Mutations in a minibinder against a DmmA-like domain protein

The target is a dimethylamine monooxygenase subunit DmmA-like C-terminal domain-containing protein from Actinomycetes, and the sequence used may be one domain of it. The site is a surface of strands and loops where histidines and hydrophobic side chains lie among charged residues. All structures and binding effects described here are predicted by computation, not measured.

Target sequence: MTTVEIAETAATEVRLGLPHWPAVPEPVDPSAATVLVLALGGHPRTAEVAGAWVREAEGRVPTRLVVADDLVTGHDDVAAALDAVRVGVRIMVVGPQHDVLLTLARCRAHGASGAELRAFVVDAVGPTDLPVYCAHCRATHRLHGEPGGTAVCPGCTRLLEIHPHHSAVRGSFLASDTGAEPDTGAEPGEQAAA

Starting design, an 85-residue minibinder: SKRVQFGWILYMLRRLSSGEISPETAKLVLEEVVEDAREDGISDEMIKVLVVSALVHLGDTSIVPKLVKIMSDLGLDIREKIPFQ

Computed backbone of the complex, before any changes:
């Protein structure tokens, strides 16, 4: 296989920018020295997968479970758990795509390698909530959609295109103005005539 | 990876070439691409190589002045690496 053939194969996934998710939860790595399970959100499948991972791991290695509604409410608990990890950990993340993407980014920022990270996304099929970074307002928003689609930025009201580009560092998809005119500041004011 | 960054740069240059994205918006997006590449450990010299490689692959010389301006605003001088002019 030539360098061009490899580049063309990878470029399809790169151009779409879509994270790749397993169809079923991966088993706990038998070589893990410890396991940290991060369960995000209230989806019943999240609890089921996290529970199965904990049951599989806790008979074999030290195992910790963190449950949080999202990364904002769970910030301190997740940070404390990440501070406690040691070499040989497997960090196993489960939840909606939005929360999983941001959690993986936080794990990487804390120094976790790709080999230490596993994930299962409970809402991987179809349009879903995504972390979307607006290039104009320079903020990440939770927006419903899909790569290649559009959404209105809650920070700046632009109609954004969600590019098929995901930043592992930010944990978000990049979005920028479509150039179309959404309902914007040229709207006539309401007039209460005399 | 360099392969990921090349693909994304080429994607943005095609959209700049077609007029689907304004030069002003392209600058904001390319700023994020450059920042991602730097965080991925890619040197500024290699970033310039990737941008010019994508330009050559695209084959649209009409965007060269716009692209040179955008990259210069981001602190990256690509003129010396462009093989046609």
């Amino acid at each position: 296989m030539t360098t061009v053939e490899i580049a063309e194969t990878a470029a399809t996934e790169v151009r779409l920018g879509l994270p790749h998710w397993p169809a079923v939860p991966e088993p706990v790595d038998p070589s893990a020295a410890t396991v940290l399970v991060l369960a995000l959100g209230g989806h019943p499948r999240t609890a089921e997968v996290a529970g199965a991972w904990v049951r599989e791991a806790e008979g074999r290695v030290p195992t910790r479970l963190v449950v949080a509604d999202d990364l904002v409410t769970g910030h301190d608990d997740v940070a404390a758990a990440l501070d406690a990890v040691r070499v040989g950990v497997r960090i196993m993340v489960v939840g909606p795509q939005h929360d999983v993407l941001l959690t993986l980014a936080r794990c990487r920022a804390h120094g976790a390698s790709g080999a230490e990270l596993r994930a299962f996304v409970v809402d991987a099929v179809g349009p879903t909530d995504l972390p979307v970074y607006c290039a104009h307002c320079r903020a990440t928003h939770r927006l419903h959609g899909e790569p290649g689609g559009t959404a209105v930025c809650p920070g700046c009201t632009r109609l954004l295109e969600i590019h098929p580009h995901h930043s592992a560092v930010r944990g978000s998809f990049l979005a920028s103005d479509t150039g179309a005119e959404p309902d914007t500041g040229a709207e006539p004011g309401e007039q209460a005539a005399a | 990876s360099k392969r990921v960054q090349f693909g994304w740069i080429l994607y943005m240059l095609r959209r700049l070439s077609s007029g689907e994205i304004s030069p002003e918006t392209a600058k904001l997006v390319l700023e994020e691409v450059v920042e991602d590449a730097r965080e991925d450990g890619i040197s500024d010299e290699m970033i310039k190589v990737l941008v010019v490689s994508a330009l050559v692959h695209l084959g649209d010389t009409s965007i060269v002045p716009k692209l040179v301006k955008i990259m210069s605003d981001l602190g990256l001088d690509i003129r010396e690496k462009i093989p046609f002019q």

The starting design meets the site with two helices. On helix 1, Trp8 and Tyr11 lie against the target loop from His163 to His165, and Arg15 pairs with target Glu161. On helix 2, Thr25 and Leu28 rest on target His136, while Val29 and Glu32 meet target Leu174. Acidic residues along this helix pair with target Arg138 and Arg170. Each trial is compared with the working design, the best sequence up to that point, and its mutations are kept only if it ranks higher.

In trial 1, Tyr11Ser + Val29Ile + Glu32Ile reduces predicted binding. Ser11 loses the tyrosine's hydrogen bond to target His163 and its packing against His163 and Pro164. Ile32 still touches target Tyr133 and Leu174, but cannot form the glutamate's hydrogen bond to Tyr133 or its salt bridge to Arg170. Ile29 meets Leu174 as valine does, and the binder shifts. The losses at positions 11 and 32 are plausible causes, but their effects cannot be separated.

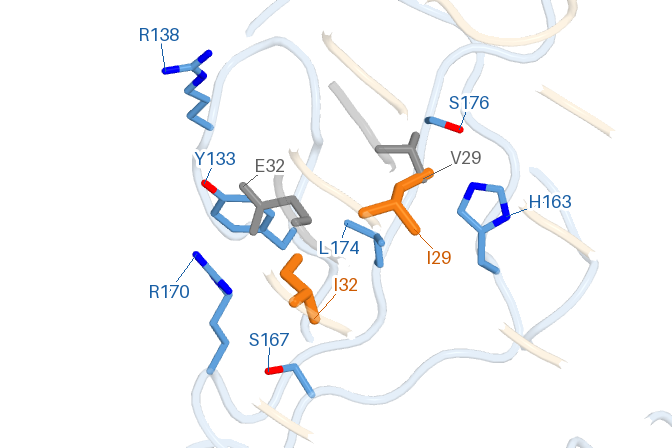
Glu32Ile and Val29Ile near target Tyr133, Arg170 and Leu174, with old side chains in gray, new ones in orange and target residues in blue. Each close-up shows one of several predicted models, with close polar atoms joined by dashes; a bond that most other predictions lack is treated as absent in the text.

Trial 2, Leu10Trp + Thr25Ser + Asp36Arg, is far less likely to bind, by the model. The variant cannot be placed reliably, so only the old contacts offer clues. Leu10 has no stable target contact, Thr25 rests on target His136, and Asp36 hydrogen-bonds to target Ser167. An arginine at position 36 would bring positive charge toward the loop carrying target Arg170, which may repel it.

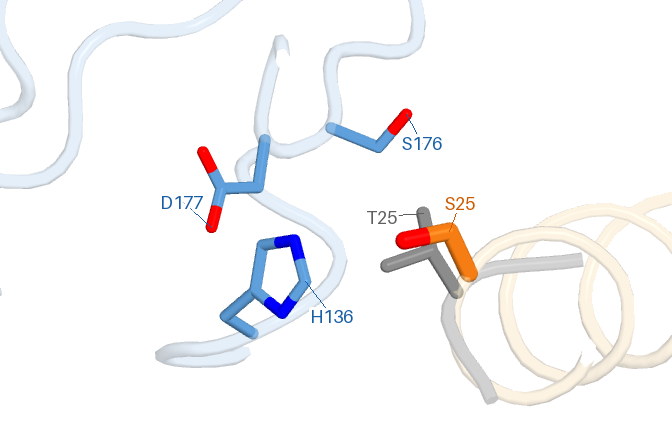
Thr25Ser, laid onto the working design's pose, beside target His136, Ser176 and Asp177.

Trial 3 combines Trp8Leu + Tyr11Phe and is predicted to destabilize the complex greatly. No dependable binding mode emerges. In the working design, Trp8 lies against target His163, His165 and Leu174 and hydrogen-bonds to His165. Leucine lacks the flat ring that suits histidine neighbours, and phenylalanine at position 11 lacks the tyrosine's hydrogen-bonding hydroxyl. Either loss could contribute.

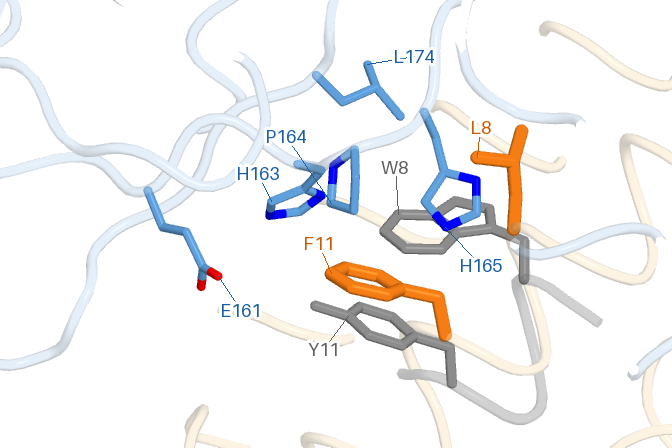
Tyr11Phe and Trp8Leu with target Glu161, His163, Pro164, His165 and Leu174.

With Arg3Trp + Trp8Tyr in trial 4, predicted binding is essentially unchanged, and the working design stays. Tyr8 keeps the packing against target His163, His165 and Leu174, with its hydrogen bond now going to His163. Trp3 reaches target Ile6, whereas Arg3 has no steady partner. The binder shifts, pairing its Asp36 with target Arg170 but taking its Leu28 off target His136. A smaller aromatic ring appears acceptable at position 8.

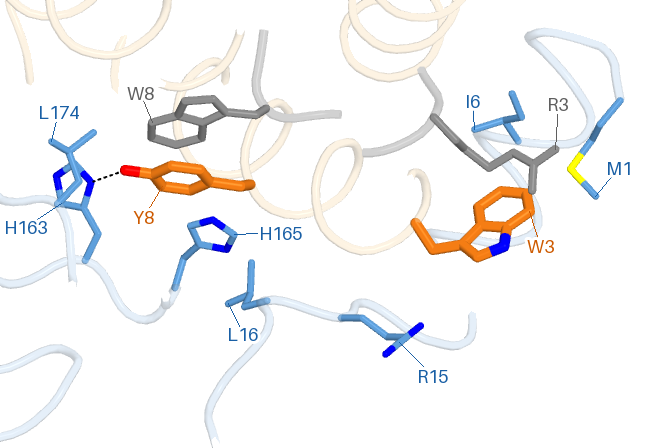
Trp8Tyr and Arg3Trp with target Ile6, His163, His165 and Leu174.

Thr25Gln + Val29Tyr, in trial 5, is expected to reduce affinity sharply. Both original residues are compact side chains on helix 2, with Thr25 against target His136 and Val29 against target Leu174. Their larger replacements may not fit between the helix and the target, although the variant's placement is too uncertain to show a clash.

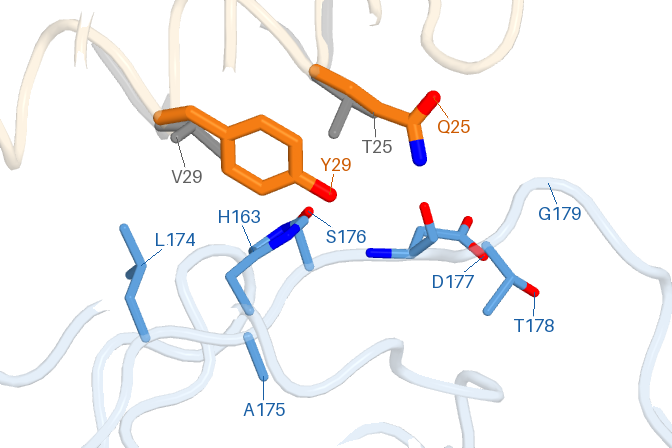
Val29Tyr and Thr25Gln, overlaid on the working design's pose, near target His163, Leu174, Ser176 and Asp177.

Trial 6, Val4Ile + Leu10Tyr, is inferior by the score. On helix 1, Val4 only grazes target Val14, and Leu10 has no consistent partner. After mutation, Ile4 lies against target Gly17 and Tyr10 against target Ala10. These added contacts do not explain the decline.

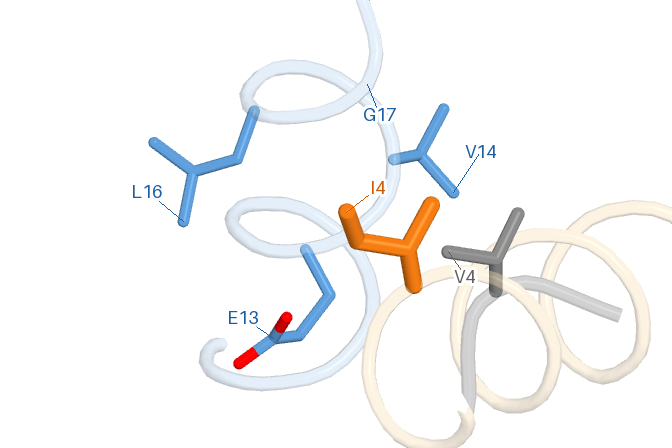
Val4Ile beside target Glu13, Val14, Leu16 and Gly17.

In trial 7, Leu10Ile + Glu32Lys greatly reduces predicted binding. The model finds no convincing arrangement of the two proteins. The mutation at position 10 is conservative, whereas Lys32 reverses a charge that pairs with target Arg170, on a surface that also carries Arg138. Repulsion is a reasonable inference, and the length of the lysine may add to the problem.

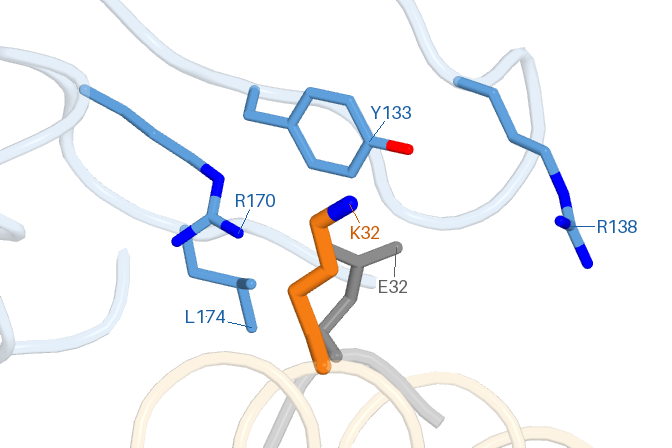
Glu32Lys among target Tyr133, Arg138, Arg170 and Leu174.

Trp8Leu + Leu10Glu makes the trial 8 variant much less likely to bind, by the model. Its position on the target is unresolved. Leu8 again removes the ring lying against target His163 and His165, while Glu10 adds a charge at a position with no regular target contact. Together with trial 3, this suggests that leucine is a poor substitute at position 8, though neither trial tests it alone.

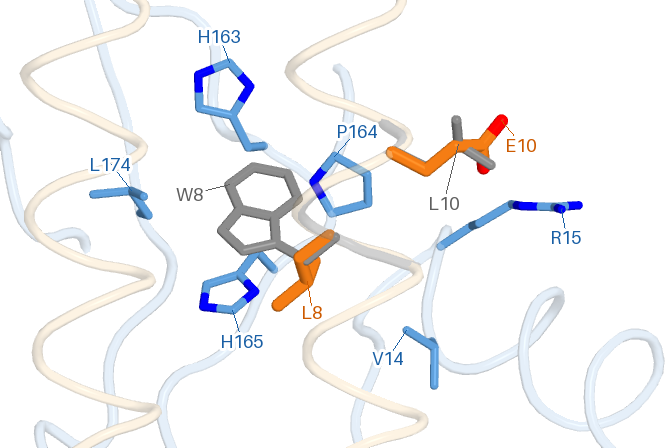
Trp8Leu and Leu10Glu, placed on the working design's pose, with target Val14, Arg15, His163, His165 and Leu174.

Trial 9 introduces Trp8Tyr + Leu28Arg and is far inferior by the score. No reliable complex is obtained. Because Tyr8 is tolerated in trial 4, suspicion falls mainly on Arg28. It replaces a leucine nestled against target Ala135 and His136 with a long, positive side chain, which may sit poorly there and near target Arg138.

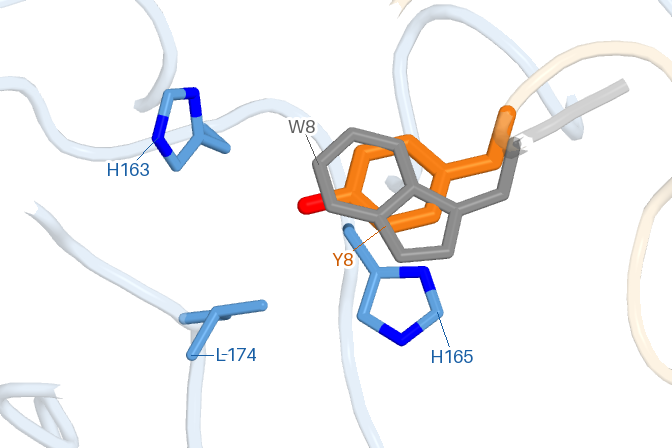
Trp8Tyr, superimposed on the working design's pose, beside target His163, His165 and Leu174.

For trial 10, Arg15Asp + Glu32Met is expected to reduce affinity severely. The new contacts cannot be assigned with confidence, but both mutations remove charge pairs. Asp15 puts an acid where arginine pairs with target Glu161, and Met32 gives up the salt bridge to target Arg170 along with the glutamate's hydrogen bond to Tyr133. Both helices may therefore lose their hold together.

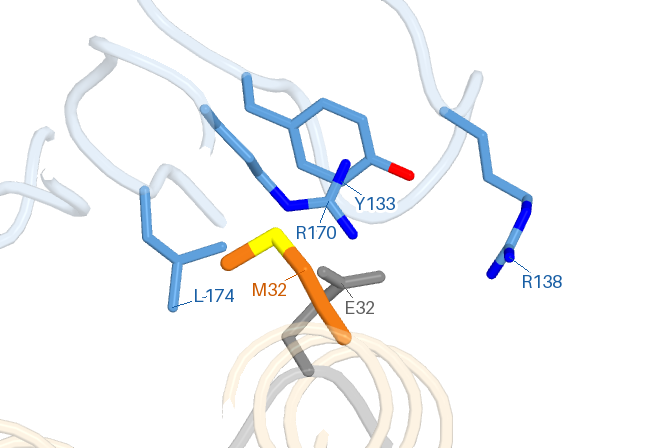
Glu32Met with target Tyr133, Arg138, Arg170 and Leu174.

Trial 11 combines Trp8Phe + Asp36Gln and is predicted to stabilize the complex, so it becomes the working design. Phe8 stays against target His163 and His165, without the tryptophan's hydrogen bond or Leu174 contact. Gln36 now hydrogen-bonds to target His165 in place of Ser167, and lies against Ser167 and Arg170. As the binder shifts, its Glu39 pairs with target Arg170, its His57 reaches target Met1 and Thr9, and its Thr25 eases away from target His136. The smaller ring may allow a better fit while glutamine satisfies His165, but neither mutation can take sole credit.

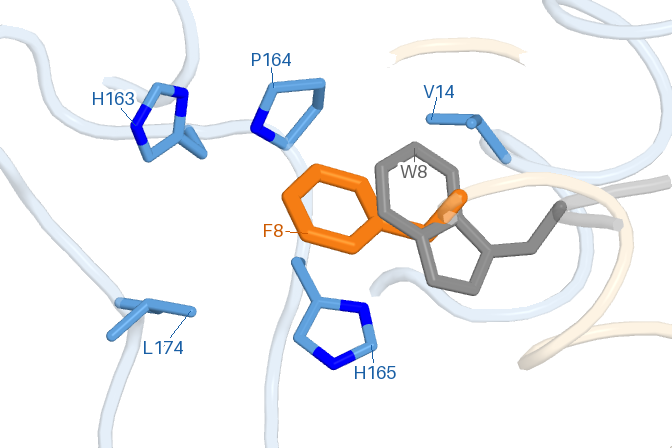
Trp8Phe near target Val14, His163, Pro164, His165 and Leu174.

With Thr25Tyr + Glu32Trp in trial 12, predicted binding is greatly reduced. The variant has no well-defined placement. In the working design, Thr25 only brushes target His136, Ser176 and Asp177, while Glu32 hydrogen-bonds to target Tyr133 and pairs with both Arg138 and Arg170. Tryptophan removes that charge, and the two large rings probably crowd the contact face of helix 2.

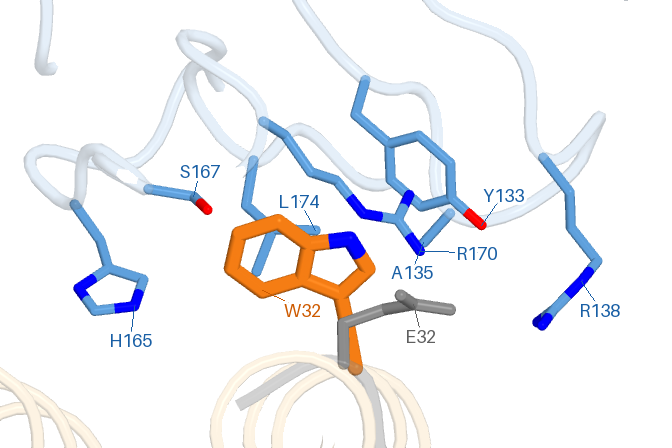
Glu32Trp among target Tyr133, Arg138, Arg170 and Leu174.

Val4Glu + Phe8Arg, in trial 13, is predicted to destabilize the complex strongly. Val4 now rests against target Leu16 and Gly17 in the working design, and Glu4 loses both. Arg8 keeps contact with target His165 and hydrogen-bonds to the backbone of His166, but leaves His163. The binder moves, and although its Tyr11 gains packing, its Gln36 loses the hydrogen bond to His165. Charged side chains seem ill suited to one or both of these packing positions.

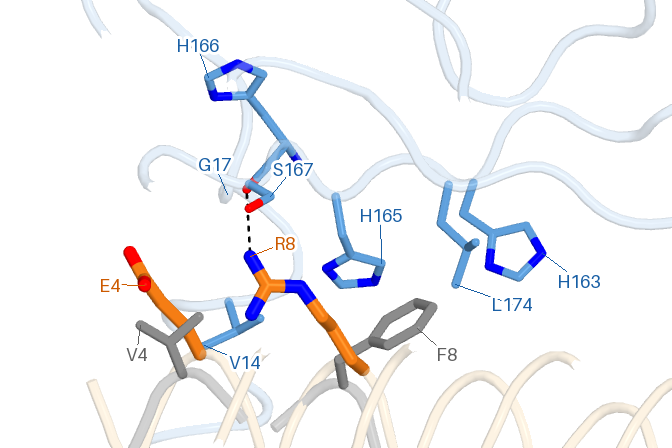
Phe8Arg and Val4Glu with target Val14, Gly17, His163, His165 and His166.

In trial 14, Arg15Lys + Glu32Ala is expected to enhance affinity, and both mutations are carried forward. Lys15 preserves the salt bridge to target Glu161. Ala32 gives up the glutamate's hydrogen bond and salt bridges, yet still sits against target Tyr133 and Leu174, while binder Glu35 picks up a salt bridge to Arg170. Binder Phe8 and Arg14 also gain contacts with target Val14 and Ala7, respectively. One interpretation is that alanine fits a tight hydrophobic spot without burying a charge. This agrees with the poorer results for variants carrying isoleucine, lysine, methionine or tryptophan there, although position 32 is never changed alone.

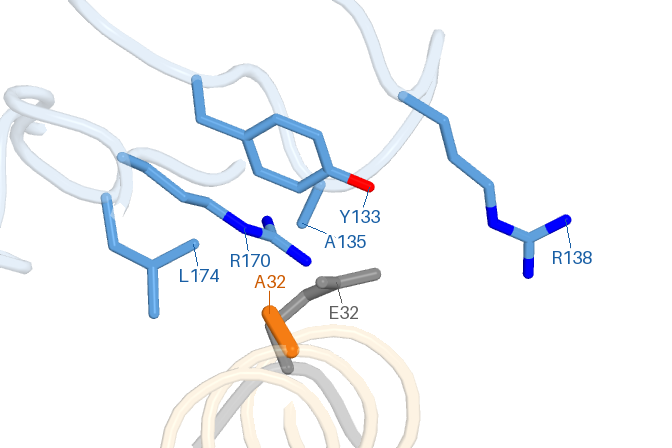
Glu32Ala beside target Tyr133, Ala135, Arg138, Arg170 and Leu174.

Trial 15, Arg14Trp + Gly19Met + Glu20Tyr, is far less likely to bind, by the model. Trp14 keeps the arginine's contacts with target Ile6 and Ala7 and adds Thr3. In the binder loop between the helices, neither Met19 nor Tyr20 engages the target, and only a faint contact between Glu20 and target Gln191 is lost. The contacts do not account for so large a drop. Replacing the flexible glycine might strain the loop.

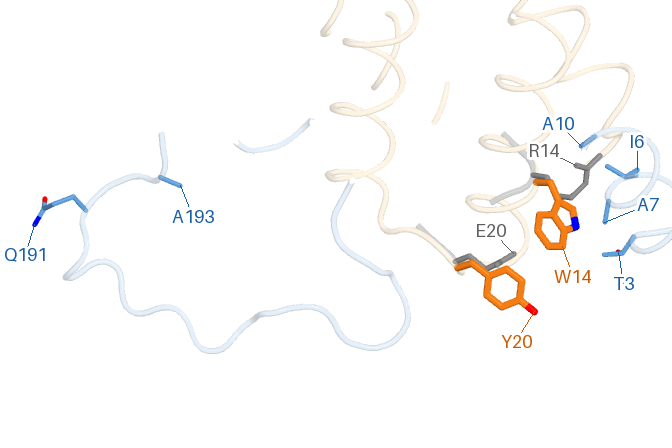
Arg14Trp and Glu20Tyr with target Thr3, Ile6, Ala7 and Gln191.

Thr25Asp + Gln36Asp + Asp40Glu improves predicted binding in trial 16 and gives the new working design. The restored Asp36 trades the hydrogen bond to target His165 for one to Ser167, touches Val169 and forms a salt bridge with Arg170. The longer Glu40 settles against target Val169, which Asp40 hardly reaches. The binder shifts, bringing its Tyr11 and Lys15 onto target His163 while giving up some contacts near the target's N-terminus. Asp25 lies close to the like-charged target Asp177, so its contacts offer no explanation for the gain. Better charge pairing and packing along the target loop are the likelier source.

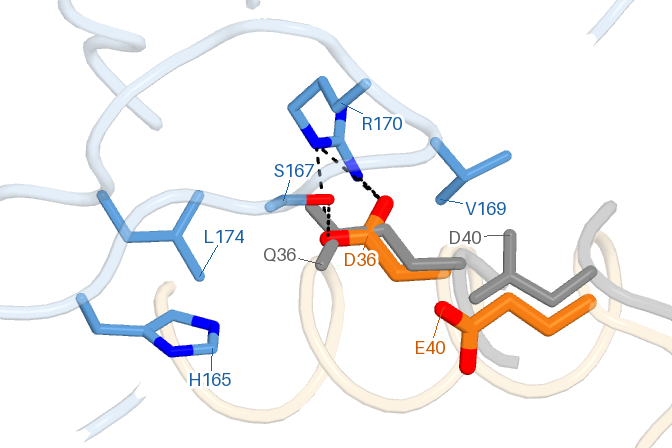
Gln36Asp and Asp40Glu near target His165, Ser167, Val169 and Arg170.

Trial 17, Phe8Trp + Glu31Gln + Glu40Leu, is far inferior by the score. Trp8 touches target His165 and Leu174 but loses His163, as do the hydrogen bond from binder Tyr11 and the packing from binder Lys15. Neutral Gln31 gives up the salt bridge to target Arg138, while Leu40 keeps the contact with target Val169. The disturbance around His163 and the missing charge pair may both contribute.

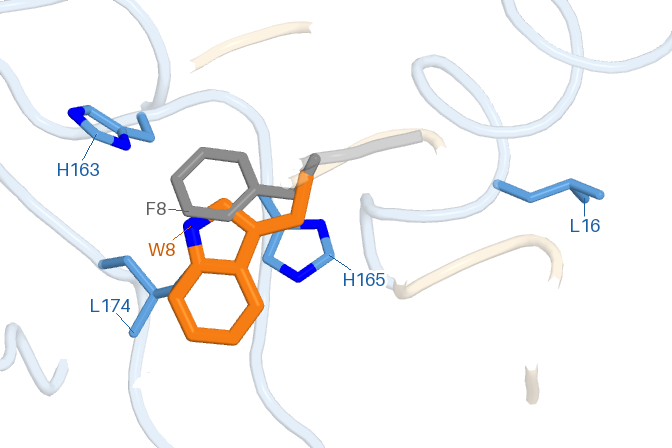
Phe8Trp with target Leu16, His163, His165 and Leu174.

The best design overall is that of trial 16. It differs from the start by Trp8Phe + Arg15Lys + Thr25Asp + Glu32Ala + Asp40Glu, with position 36 back at its original aspartate. By the model, it is far more likely to bind than the starting design, and its interface is predicted with confidence.

Final design: SKRVQFGFILYMLRKLSSGEISPEDAKLVLEAVVEDAREEGISDEMIKVLVVSALVHLGDTSIVPKLVKIMSDLGLDIREKIPFQ

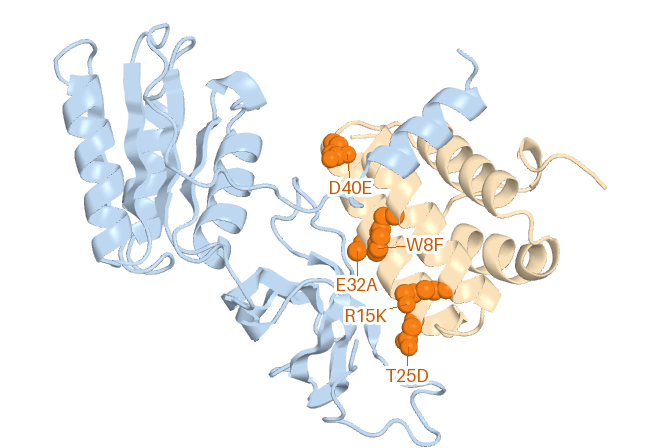
The whole final complex, with the target in pale blue, the binder in pale orange and the side chains that differ from the start as orange spheres.

Against this target, the predictions favor aromatic residues on binder helix 1 facing the histidine loop. Phenylalanine at position 8 covers target His163, His165 and Leu174, while tyrosine at position 11 lies against Leu16, His163 and Pro164 and hydrogen-bonds to Glu161 and His163. A positive residue at position 15, lysine in the best design, pairs with target Glu161.

On helix 2, they favor modestly sized hydrophobic residues bordered by acids. Leu28 meets target His136, Val29 meets Ser176, and the small Ala32 fits against Tyr133 and Leu174. Binder Glu31 pairs with target Arg138, Glu35 and Asp36 pair with Arg170, and Glu39 and Glu40 lie against Val169. Because every trial changes several residues, the cautions are inferences. The predictions disfavor leucine or arginine at position 8, bulky residues at positions 25, 29 and 32, positive charge at positions 28, 32 and 36, and an acid at position 4 or 15. Extra contacts with the target's N-terminal segment are not in themselves a sign of better predicted binding.